# Side-chain swaps in a nanobody against a CheY-like receiver domain

The target was a CheY chemotaxis protein or CheY-like receiver domain from Spirosoma.

Target sequence: MDSLKTDQQTDTPYSPVHQHNFQKATLLVVEDQEDIWTLVHFSLKKFFPDVTLHRCANRKQVIGYLTNCLTNQTALPKLILQDLYLPQSAVGFGLLNDVRMLLGNQQQIPILVMSSSVAEADIRQAYQQGASFYIVKPQTMNRWLSLAQSLRQFWWEQGVLPLDSTGGSE

Starting nanobody, numbered sequentially along the chain: QVQLQESGGGLVQPGGSLRLSCIASGRTFYIVAMGWFRQVPGKERTFVSGIEWFVGRTYYVNSVKGRFTISRDRAKNTVYLQMNSLKPEDTAVYYCAAFDGLEKIVYWGQGTQVTVSS

Here is the predicted structure of the unmutated complex.
């Protein structure tokens, strides 16, 4: 009784700045299969409990969602996790290109492409079409959890995503 | 299946510079990102800087922006961290990390000590 009341009134770890950083981050997940979405949602929520997960199941929903963000000046996602096969890879590659064209000057949003394909040609094509990362799609819950943990390890301190592209060299 | 070998740590005065290097070997084609993390005794390992392996976009924690520069040489499977204007709070063990898109795990190097003392 007293601890619950005290925790709500004296919760210093949840300052407006810290809460703002985590509560404003949205991850867009593009996945047409419901059972895979369930695995993605569970694994991401375990490692990103304060991040909003928005699901789109097809191209129409993705374009509608992003267009709405741009038109209404609402927050764009910090990361896009896109399945390549939606349900064919041609659809996924087309969507990847469409998203990059739609976002224009917002092209700094990372797109993580997921696919069961290990073929080097598919990987190179994804990067050519604007993917930031190519991840071979996990086949087990443990592999989904590993992916979510790895994503957190690389982006947790930055509120998920990169902020500065000026330091890269070849 | 990926091995990471770090070098370049050491002792330096405040305001000094160090350059860390990390060579990846093994099945490196599926590496999607590499980066540097650091750990102070008694604390969790924390992100310092990262680079998208194929595209080359870079990321920095705010406390090192403008002082540290990450870069990579894909032909040599090597990532670098140029650390300038070093401060005592940069003292830590620095770990190289590789995010593998095939296995969906992070591989870690052995760590190299960086000590900044007046």
């Amino acid at each position: 009784m007293d601890s619950l009341k005290t925790d709500q009134q004296t919760d210093t770890p949840y300052s407006p700045v810290h809460q703002h950083n985590f509560q404003k981050a949205t991850l867009l997940v593009v996945e047409d299969q419901e059972d895979i979405w369930t695995l993605v949602h569970f694994s991401l929520k375990k490692f990103f409990p304060d991040v909003t997960l928005h699901r789109c199941a097809n191209r129409k929903q993705v374009i509608g969602y992003l267009t709405n963000c741009l038109t209404n000046q609402t927050a764009l996602p910090k990361l896009i996790l896109q399945d390549l096969y939606l349900p064919q890879s041609a659809v996924g590659f087309g969507l990847l290109n469409d998203v990059r064209m739609l976002l224009g000057n917002q092209q700094q949003i990372p797109i993580l492409v997921m696919s069961s394909s290990v073929a080097e040609a598919d990987i190179r094509q994804a990067y050519q079409q604007g993917a930031s990362f190519y991840i071979v799609k996990p086949q087990t819950m443990n592999r989904w959890l590993s992916l979510a943990q790895s994503l957190r390890q690389f982006w947790w301190e930055q509120g998920v995503l990169p902020l500065d592209s000026t330091g890269g060299s070849e | 299946q990926v091995q990471l070998q770090e070098s370049g740590g050491g002792l330096v005065q405040p305001g000094g510079s160090l350059r860390l290097s990390c060579i990846a070997s093994g099945r490196t084609f599926y590496i999607v990102a590499m980066g540097w993390f650091r750990q102070v005794p008694g604390k969790e390992r924390t992100f310092v800087s990262g680079i998208e392996w194929f595209v080359g976009r870079t990321y920095y924690v705010n406390s090192v922006k403008g002082r540290f520069t990450i870069s990579r040489d894909r032909a040599k499977n090597t990532v670098y961290l140029q650390m300038n204007s070093l401060k005592p709070e940069d003292t830590a063990v620095y770990y190289c990390a590789a995010f593998d898109g095939l296995e969906k795990i992070v591989y870690w190097g052995q760590g190299t000590q960086v000590t900044v003392s007046s």

All structures and binding outcomes here were computational predictions, and none was measured.

## Trial 1: A33I

The first swap enlarged the binder's A33, a CDR1 residue resting against target F154. When A33I was put into the binder, predicted affinity fell, and the starting design remained the parent, the best design so far.

Isoleucine reached target W155 as well as F154, but the binder shifted, separating its V32 from target I135 and its R57 from target Q108. The larger, branched side chain probably fitted only by displacing its neighbors.

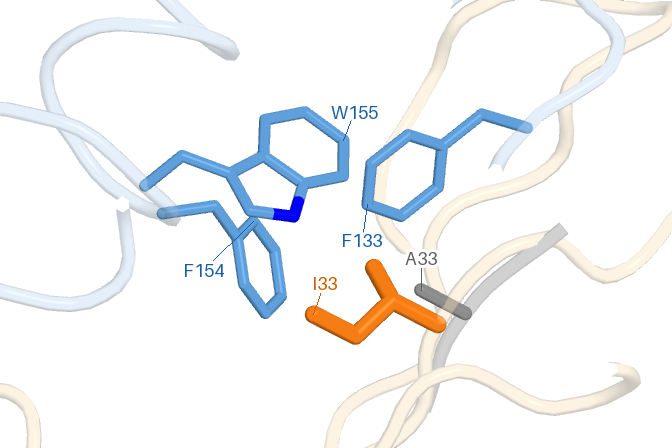
A33I near target F133, F154 and W155, with the old side chain gray, the new one orange and target residues blue. In every panel, a dashed line is a polar contact in that particular model; some don't hold up in repeat predictions, and the text doesn't count them.

## Trial 2: F29R and R57F

Binder F29 in CDR1 lay against target E120 and I123. Binder R57 in CDR2 hydrogen-bonded to the backbone of target Q108 and touched P162 and S165. F29R and R57F, applied together, yielded a far looser predicted binder and were discarded.

The variant could not be placed reliably on the target. Losing the ring's packing or arginine's hydrogen bond could have been responsible.

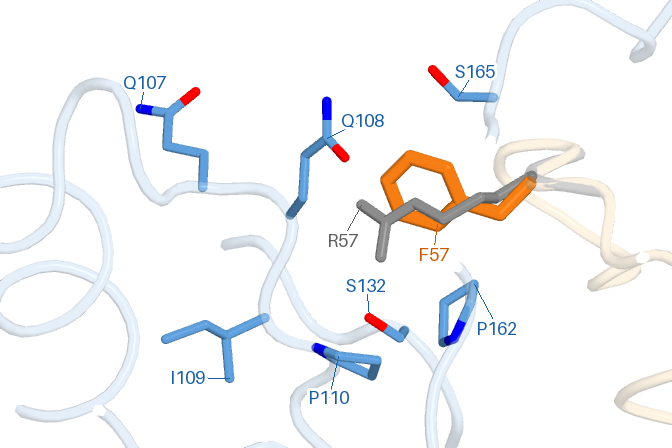
R57F, superimposed on the parent's pose, near target Q108, P162 and S165.

## Trial 3: E52D and I105Y

Binder E52 in CDR2 contacted target F133, while I105 in CDR3 grazed target S146 and S150. E52D with I105Y made computed binding much weaker, so the parent stood.

No dependable model of the complex emerged. Aspartate holds the same charge on a shorter arm, and tyrosine adds a large ring beside a target helix; either might have spoiled the fit.

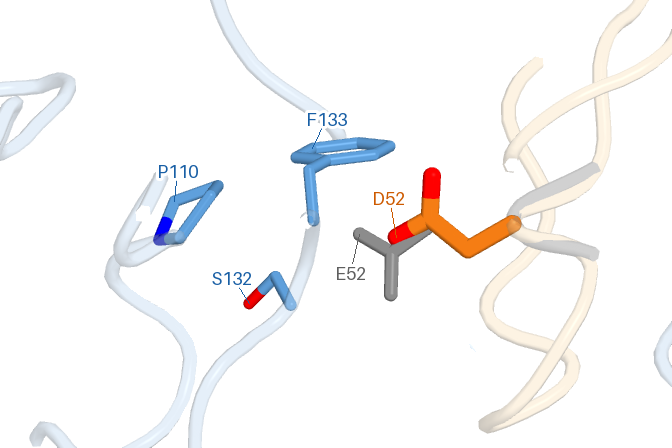
E52D, superimposed on the parent's pose, near target P110, S132 and F133.

## Trial 4: V32L and E103A

Binder V32 in CDR1 sat against the target strand residues F133 and I135. Binder E103 in CDR3 held target R143 through a salt bridge and a hydrogen bond from its own backbone. Modeling suggested that, upon V32L and E103A, the binder lost much of its affinity. Neither swap was kept.

The binding geometry was uncertain. Leucine may have crowded the strand, and alanine could not form a salt bridge, but the two effects were not separated.

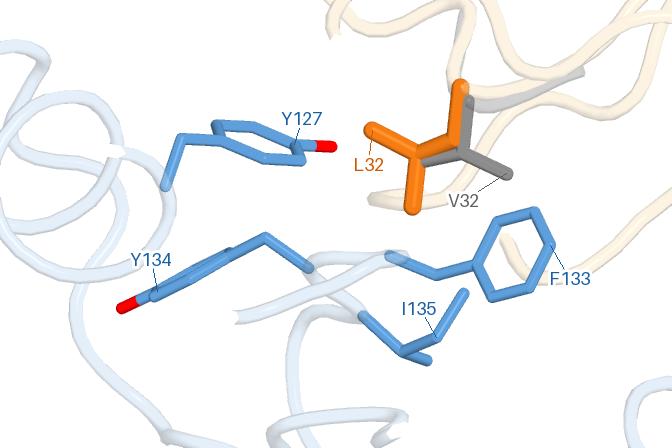
V32L, superimposed on the parent's pose, near target Y127, F133 and I135.

## Trial 5: K104Q

Binder K104 in CDR3 lay among target I135, P138, R143 and L147. It hydrogen-bonded to the backbone of target V136, and its own backbone bonded to S150. In the predictions, K104Q appeared to boost binding, and the variant became the parent.

Glutamine kept both bonds and the contacts with P138 and L147, and its backbone gained a bond to target S146. A neutral amide probably suited this site because it could still donate a hydrogen bond without placing a positive charge beside R143.

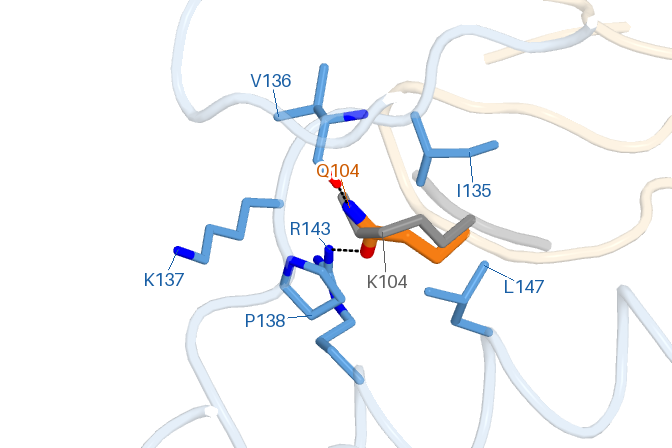
K104Q among target I135, V136, P138, R143 and L147.

## Trial 6: Y30G and E52N

Binder Y30 in CDR1 hydrogen-bonded to the backbone of target V118 and leaned on V118 and I123, while binder E52 met target F133. When Y30G and E52N were introduced, predicted affinity fell sharply, and the parent was retained.

The variant had no trustworthy placement. Glycine removed the ring and hydroxyl and may have loosened the loop, although asparagine's shorter, uncharged side chain could also have mattered.

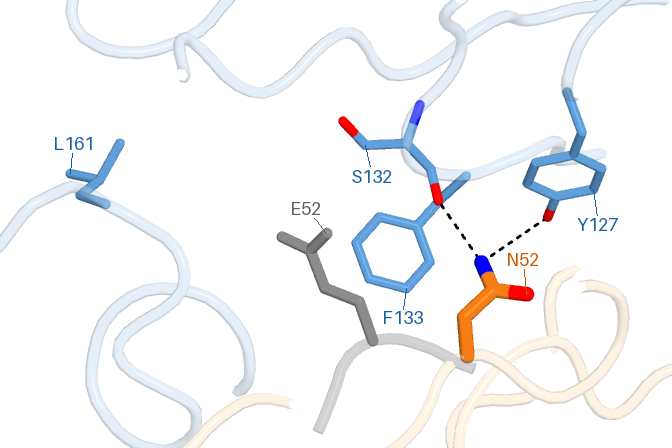
E52N near target Y127, S132, F133 and L161.

## Trial 7: Q104A and I105L

Binder Q104 reached the target's V136 backbone, P138 and L147, while neighboring I105 skimmed target S146 and S150. Q104A and I105L, applied to the parent, yielded a looser predicted binder and were dropped.

Alanine retained only the L147 contact, leucine brushed S146, and binder Y59 lost contact with target L161. The missing hydrogen bonds suggested that position 104 needed reach and polarity as well as neutrality, though leucine may have shared the cost.

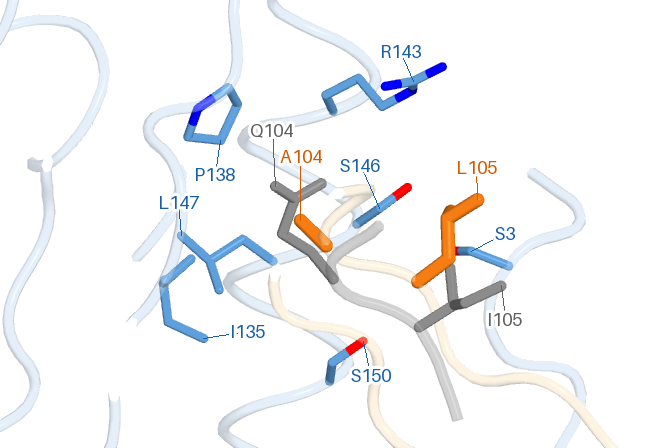
Q104A and I105L near target P138, S146, L147 and S150.

## Trial 8: E103Q and I105T

In this parent, binder E103 bonded to target R143 through its backbone, and binder I105 still lay at the edge of target S146 and S150. E103Q with I105T made modeled binding stronger, and both swaps passed into the new parent.

Glutamine hydrogen-bonded to R143, while threonine touched the two serines only lightly. A smaller, polar side chain plausibly suited that surface, but the contacts changed too little to show which swap helped.

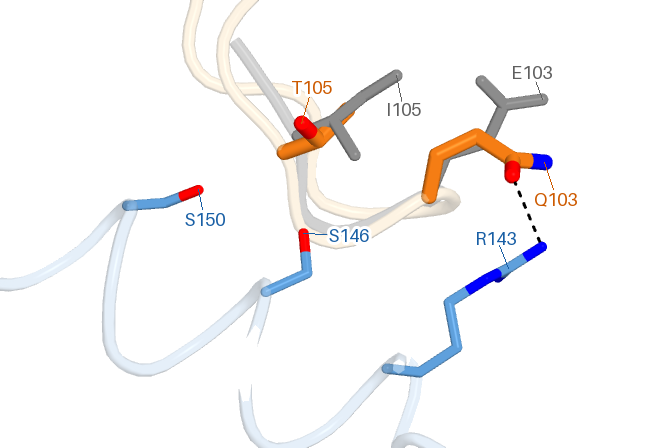
E103Q and I105T beside target R143, S146 and S150.

## Trial 9: G56D and T105A

Binder G56 in CDR2 had no consistent partner, and T105 lightly touched target S146 and S150. Modeling suggested that, upon G56D and T105A, the binder lost affinity, so the parent was unchanged.

Aspartate grazed target S169 and E170, and alanine kept threonine's faint contacts. These contacts did not explain the loss. Possible causes included repulsion from E170, reduced backbone freedom at position 56 and the missing hydroxyl at 105.

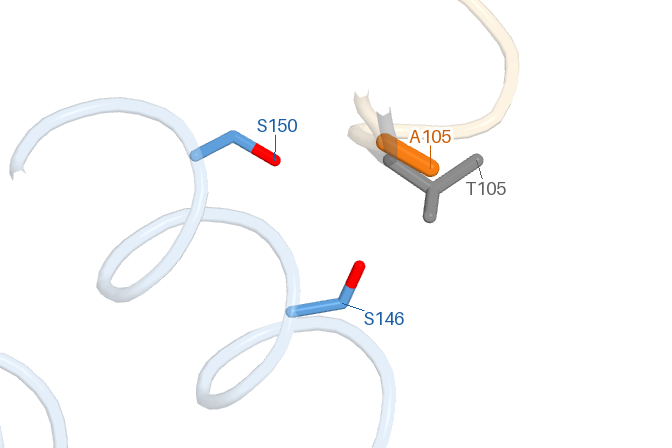
T105A beside target S146 and S150.

## Trial 10: Q103E and V106T

Binder Q103 hydrogen-bonded to target R143, and V106 in CDR3 rested on the target helix at S150 and F154. According to the calculations, Q103E with V106T appeared to boost binding, and this variant became the parent.

Threonine kept the F154 contact and hydrogen-bonded to target S150 and Q153, with its backbone also bonding to S150. The binder shifted, and its T105 gained a bond to target S146, while the restored glutamate scarcely reached R143. Threonine's combination of a valine-like shape and a hydroxyl offered a likely explanation, although V106T was never tested alone.

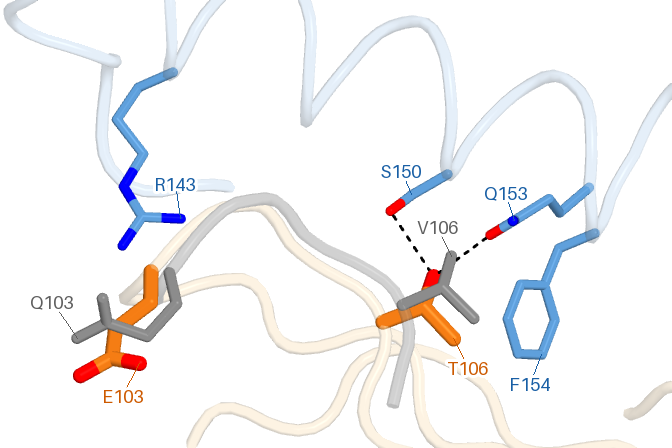
V106T and Q103E near target R143, S150, Q153 and F154.

## Trial 11: E52D and L102V

Binder E52 lay against target F133, and L102 in CDR3 against target V136. When E52D and L102V were put into the parent, predicted affinity fell steeply, and both were rejected.

The shorter residues kept their partners, and D52 and A33 of the binder both gained contact with target W155, the former by a hydrogen bond. However, the binder moved: its F37 left target Q153, its F99 left target L151, and its Q104 lost a backbone bond with target L147. The new contacts apparently came at the expense of the fit along the helix.

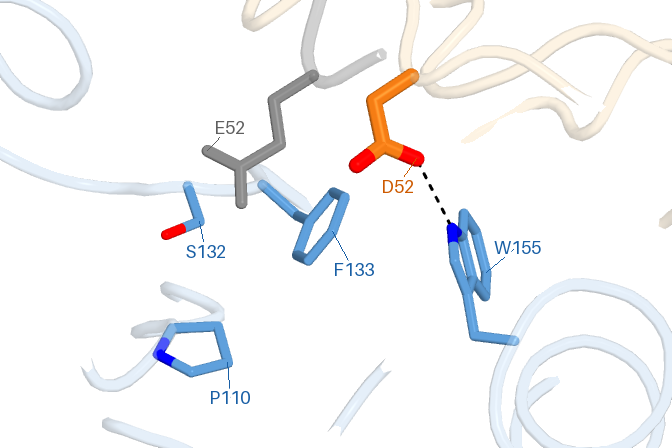
E52D near target P110, S132, F133 and W155.

## Trial 12: V32A and M34I

In CDR1, binder V32 contacted target F133 and I135, while M34 just reached target F154. V32A and M34I, applied together, yielded a binder predicted to be about equivalent to the parent, which was kept.

Alanine touched only F133, isoleucine stayed at the fringe of F154, and binder L102 lost contact with target V136. That packing may have been dispensable, unless one swap compensated for the other.

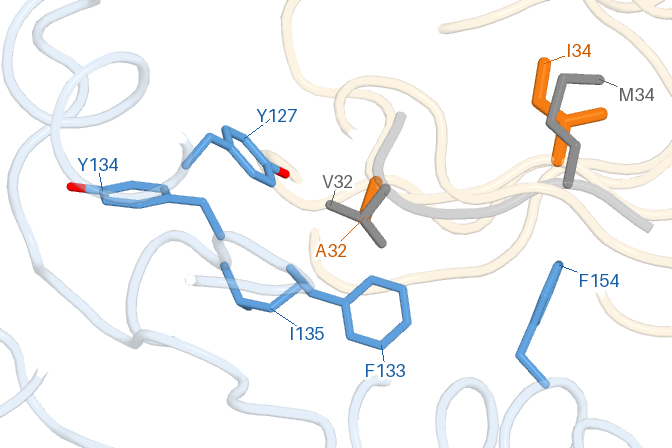
V32A and M34I near target F133, I135 and F154.

## Trial 13: Y30R and R57L

Binder Y30 bonded to the target's V118 backbone and touched I123. Binder R57 bonded to the target's Q108 backbone but lay near the like charge of target R100. Y30R with R57L made predicted binding far weaker, and the parent stood.

No reliable arrangement was found. Any relief of charge repulsion was presumably outweighed by losing the tyrosine, the hydrogen bond at position 57, or both.

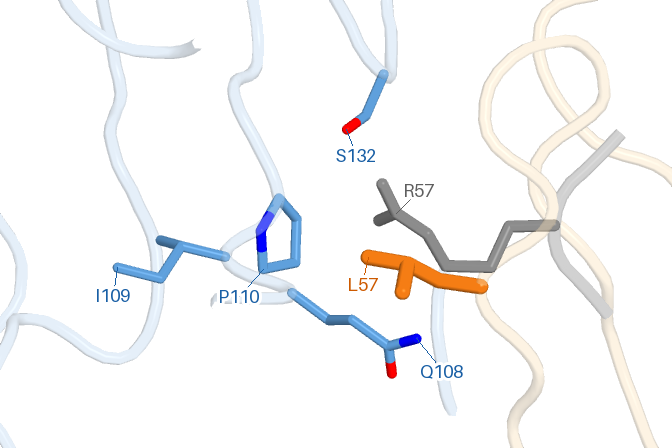
R57L near target Q108, I109, P110 and S132.

## Trial 14: Y30I

This swap changed only binder Y30, the partner of target V118 and I123. Modeling suggested that, upon Y30I, the binder lost affinity, and tyrosine was retained.

Isoleucine lost the hydrogen bond and made only glancing contacts with target I123, Y134 and V136. The binder shifted, drawing its F29 away from target E120 and I123. Tyrosine's length and hydroxyl thus seemed to anchor CDR1 in a way that hydrophobicity alone could not.

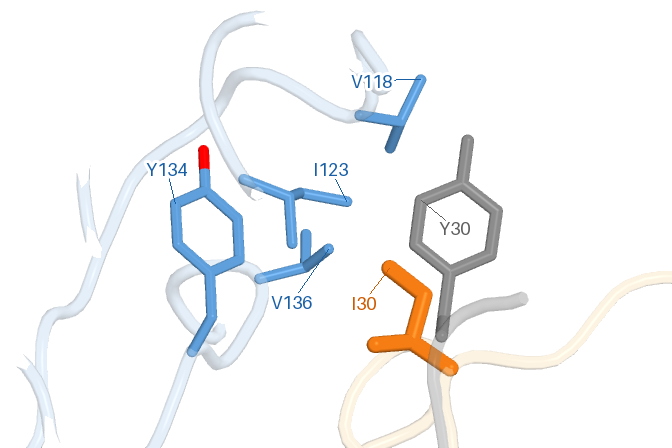
Y30I near target V118, I123, Y134 and V136.

## Trial 15: F99Y and T105V

Binder F99 in CDR3 nestled among target I135, L147, S150, L151 and F154, and binder T105 hydrogen-bonded to target S146. In the predictions, F99Y with T105V appeared to compromise binding severely, and neither was carried forward.

The complex could not be modeled with confidence. One swap added a hydroxyl to a largely nonpolar pocket, and the other removed one that had a partner; either could have been costly.

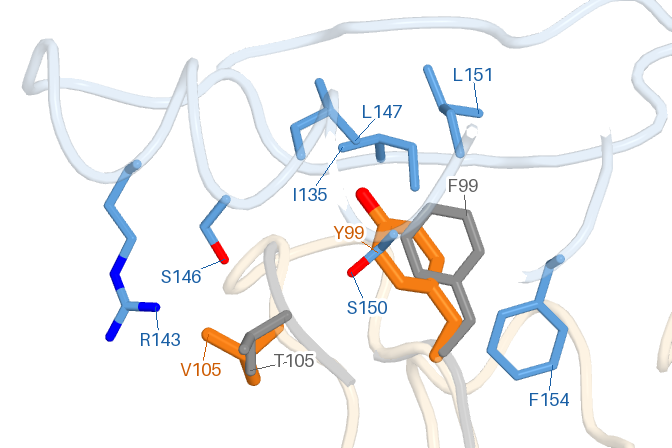
F99Y and T105V, superimposed on the parent's pose, near target I135, S146, L147, L151 and F154.

## Trial 16: F99I and L102R

Binder F99 occupied the same pocket, and L102 lay against target V136. When F99I and L102R were put into the binder, predicted affinity fell greatly, leaving the parent in place.

Isoleucine reached only F154. Arginine touched target V118 and V136, and binder A33 gained target F133, but the binder shifted and its Q104, T105 and T106 lost hydrogen bonds to the helix. An underfilled pocket may have unseated CDR3, though arginine could have contributed.

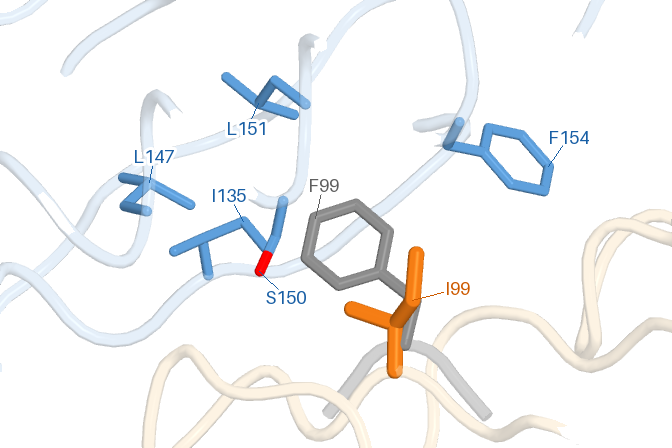
F99I among target I135, L147, S150, L151 and F154.

## The design with K104Q, I105T and V106T

The best design came from trial 10. It had a confidently modeled interface and was predicted to bind far better than the starting nanobody.

Final sequence: QVQLQESGGGLVQPGGSLRLSCIASGRTFYIVAMGWFRQVPGKERTFVSGIEWFVGRTYYVNSVKGRFTISRDRAKNTVYLQMNSLKPEDTAVYYCAAFDGLEQTTYWGQGTQVTVSS

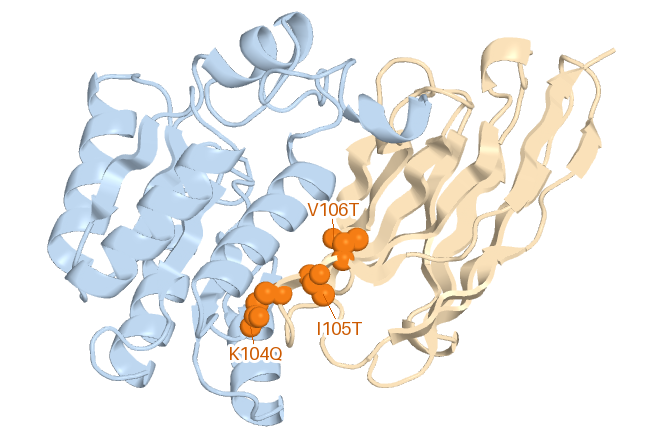
The final complex, with the target pale blue, the binder pale orange and the side chains changed from the start as orange spheres.

## What the target wanted from a binder

The predictions favored a hydrophobic core bordered by neutral hydrogen-bonding residues. Binder F99 filled the pocket between target I135 and the helix bearing L147, L151 and F154, with a small alanine at binder position 33. Binder G101 and Q104 bonded to the target's V136 backbone, while T105 and T106 offered hydroxyls to target S146, S150 and Q153. In CDR1, tyrosine was preferred at position 30, where it reached the target's V118 backbone.

The predictions disfavored bulk at binder position 33, lysine at 104 and the loss of Y30. They also favored leaving binder F29, E52, R57, F99 and L102 alone, although that evidence came only from paired swaps. A new contact was generally a poor trade when it pulled the binder away from its existing ones.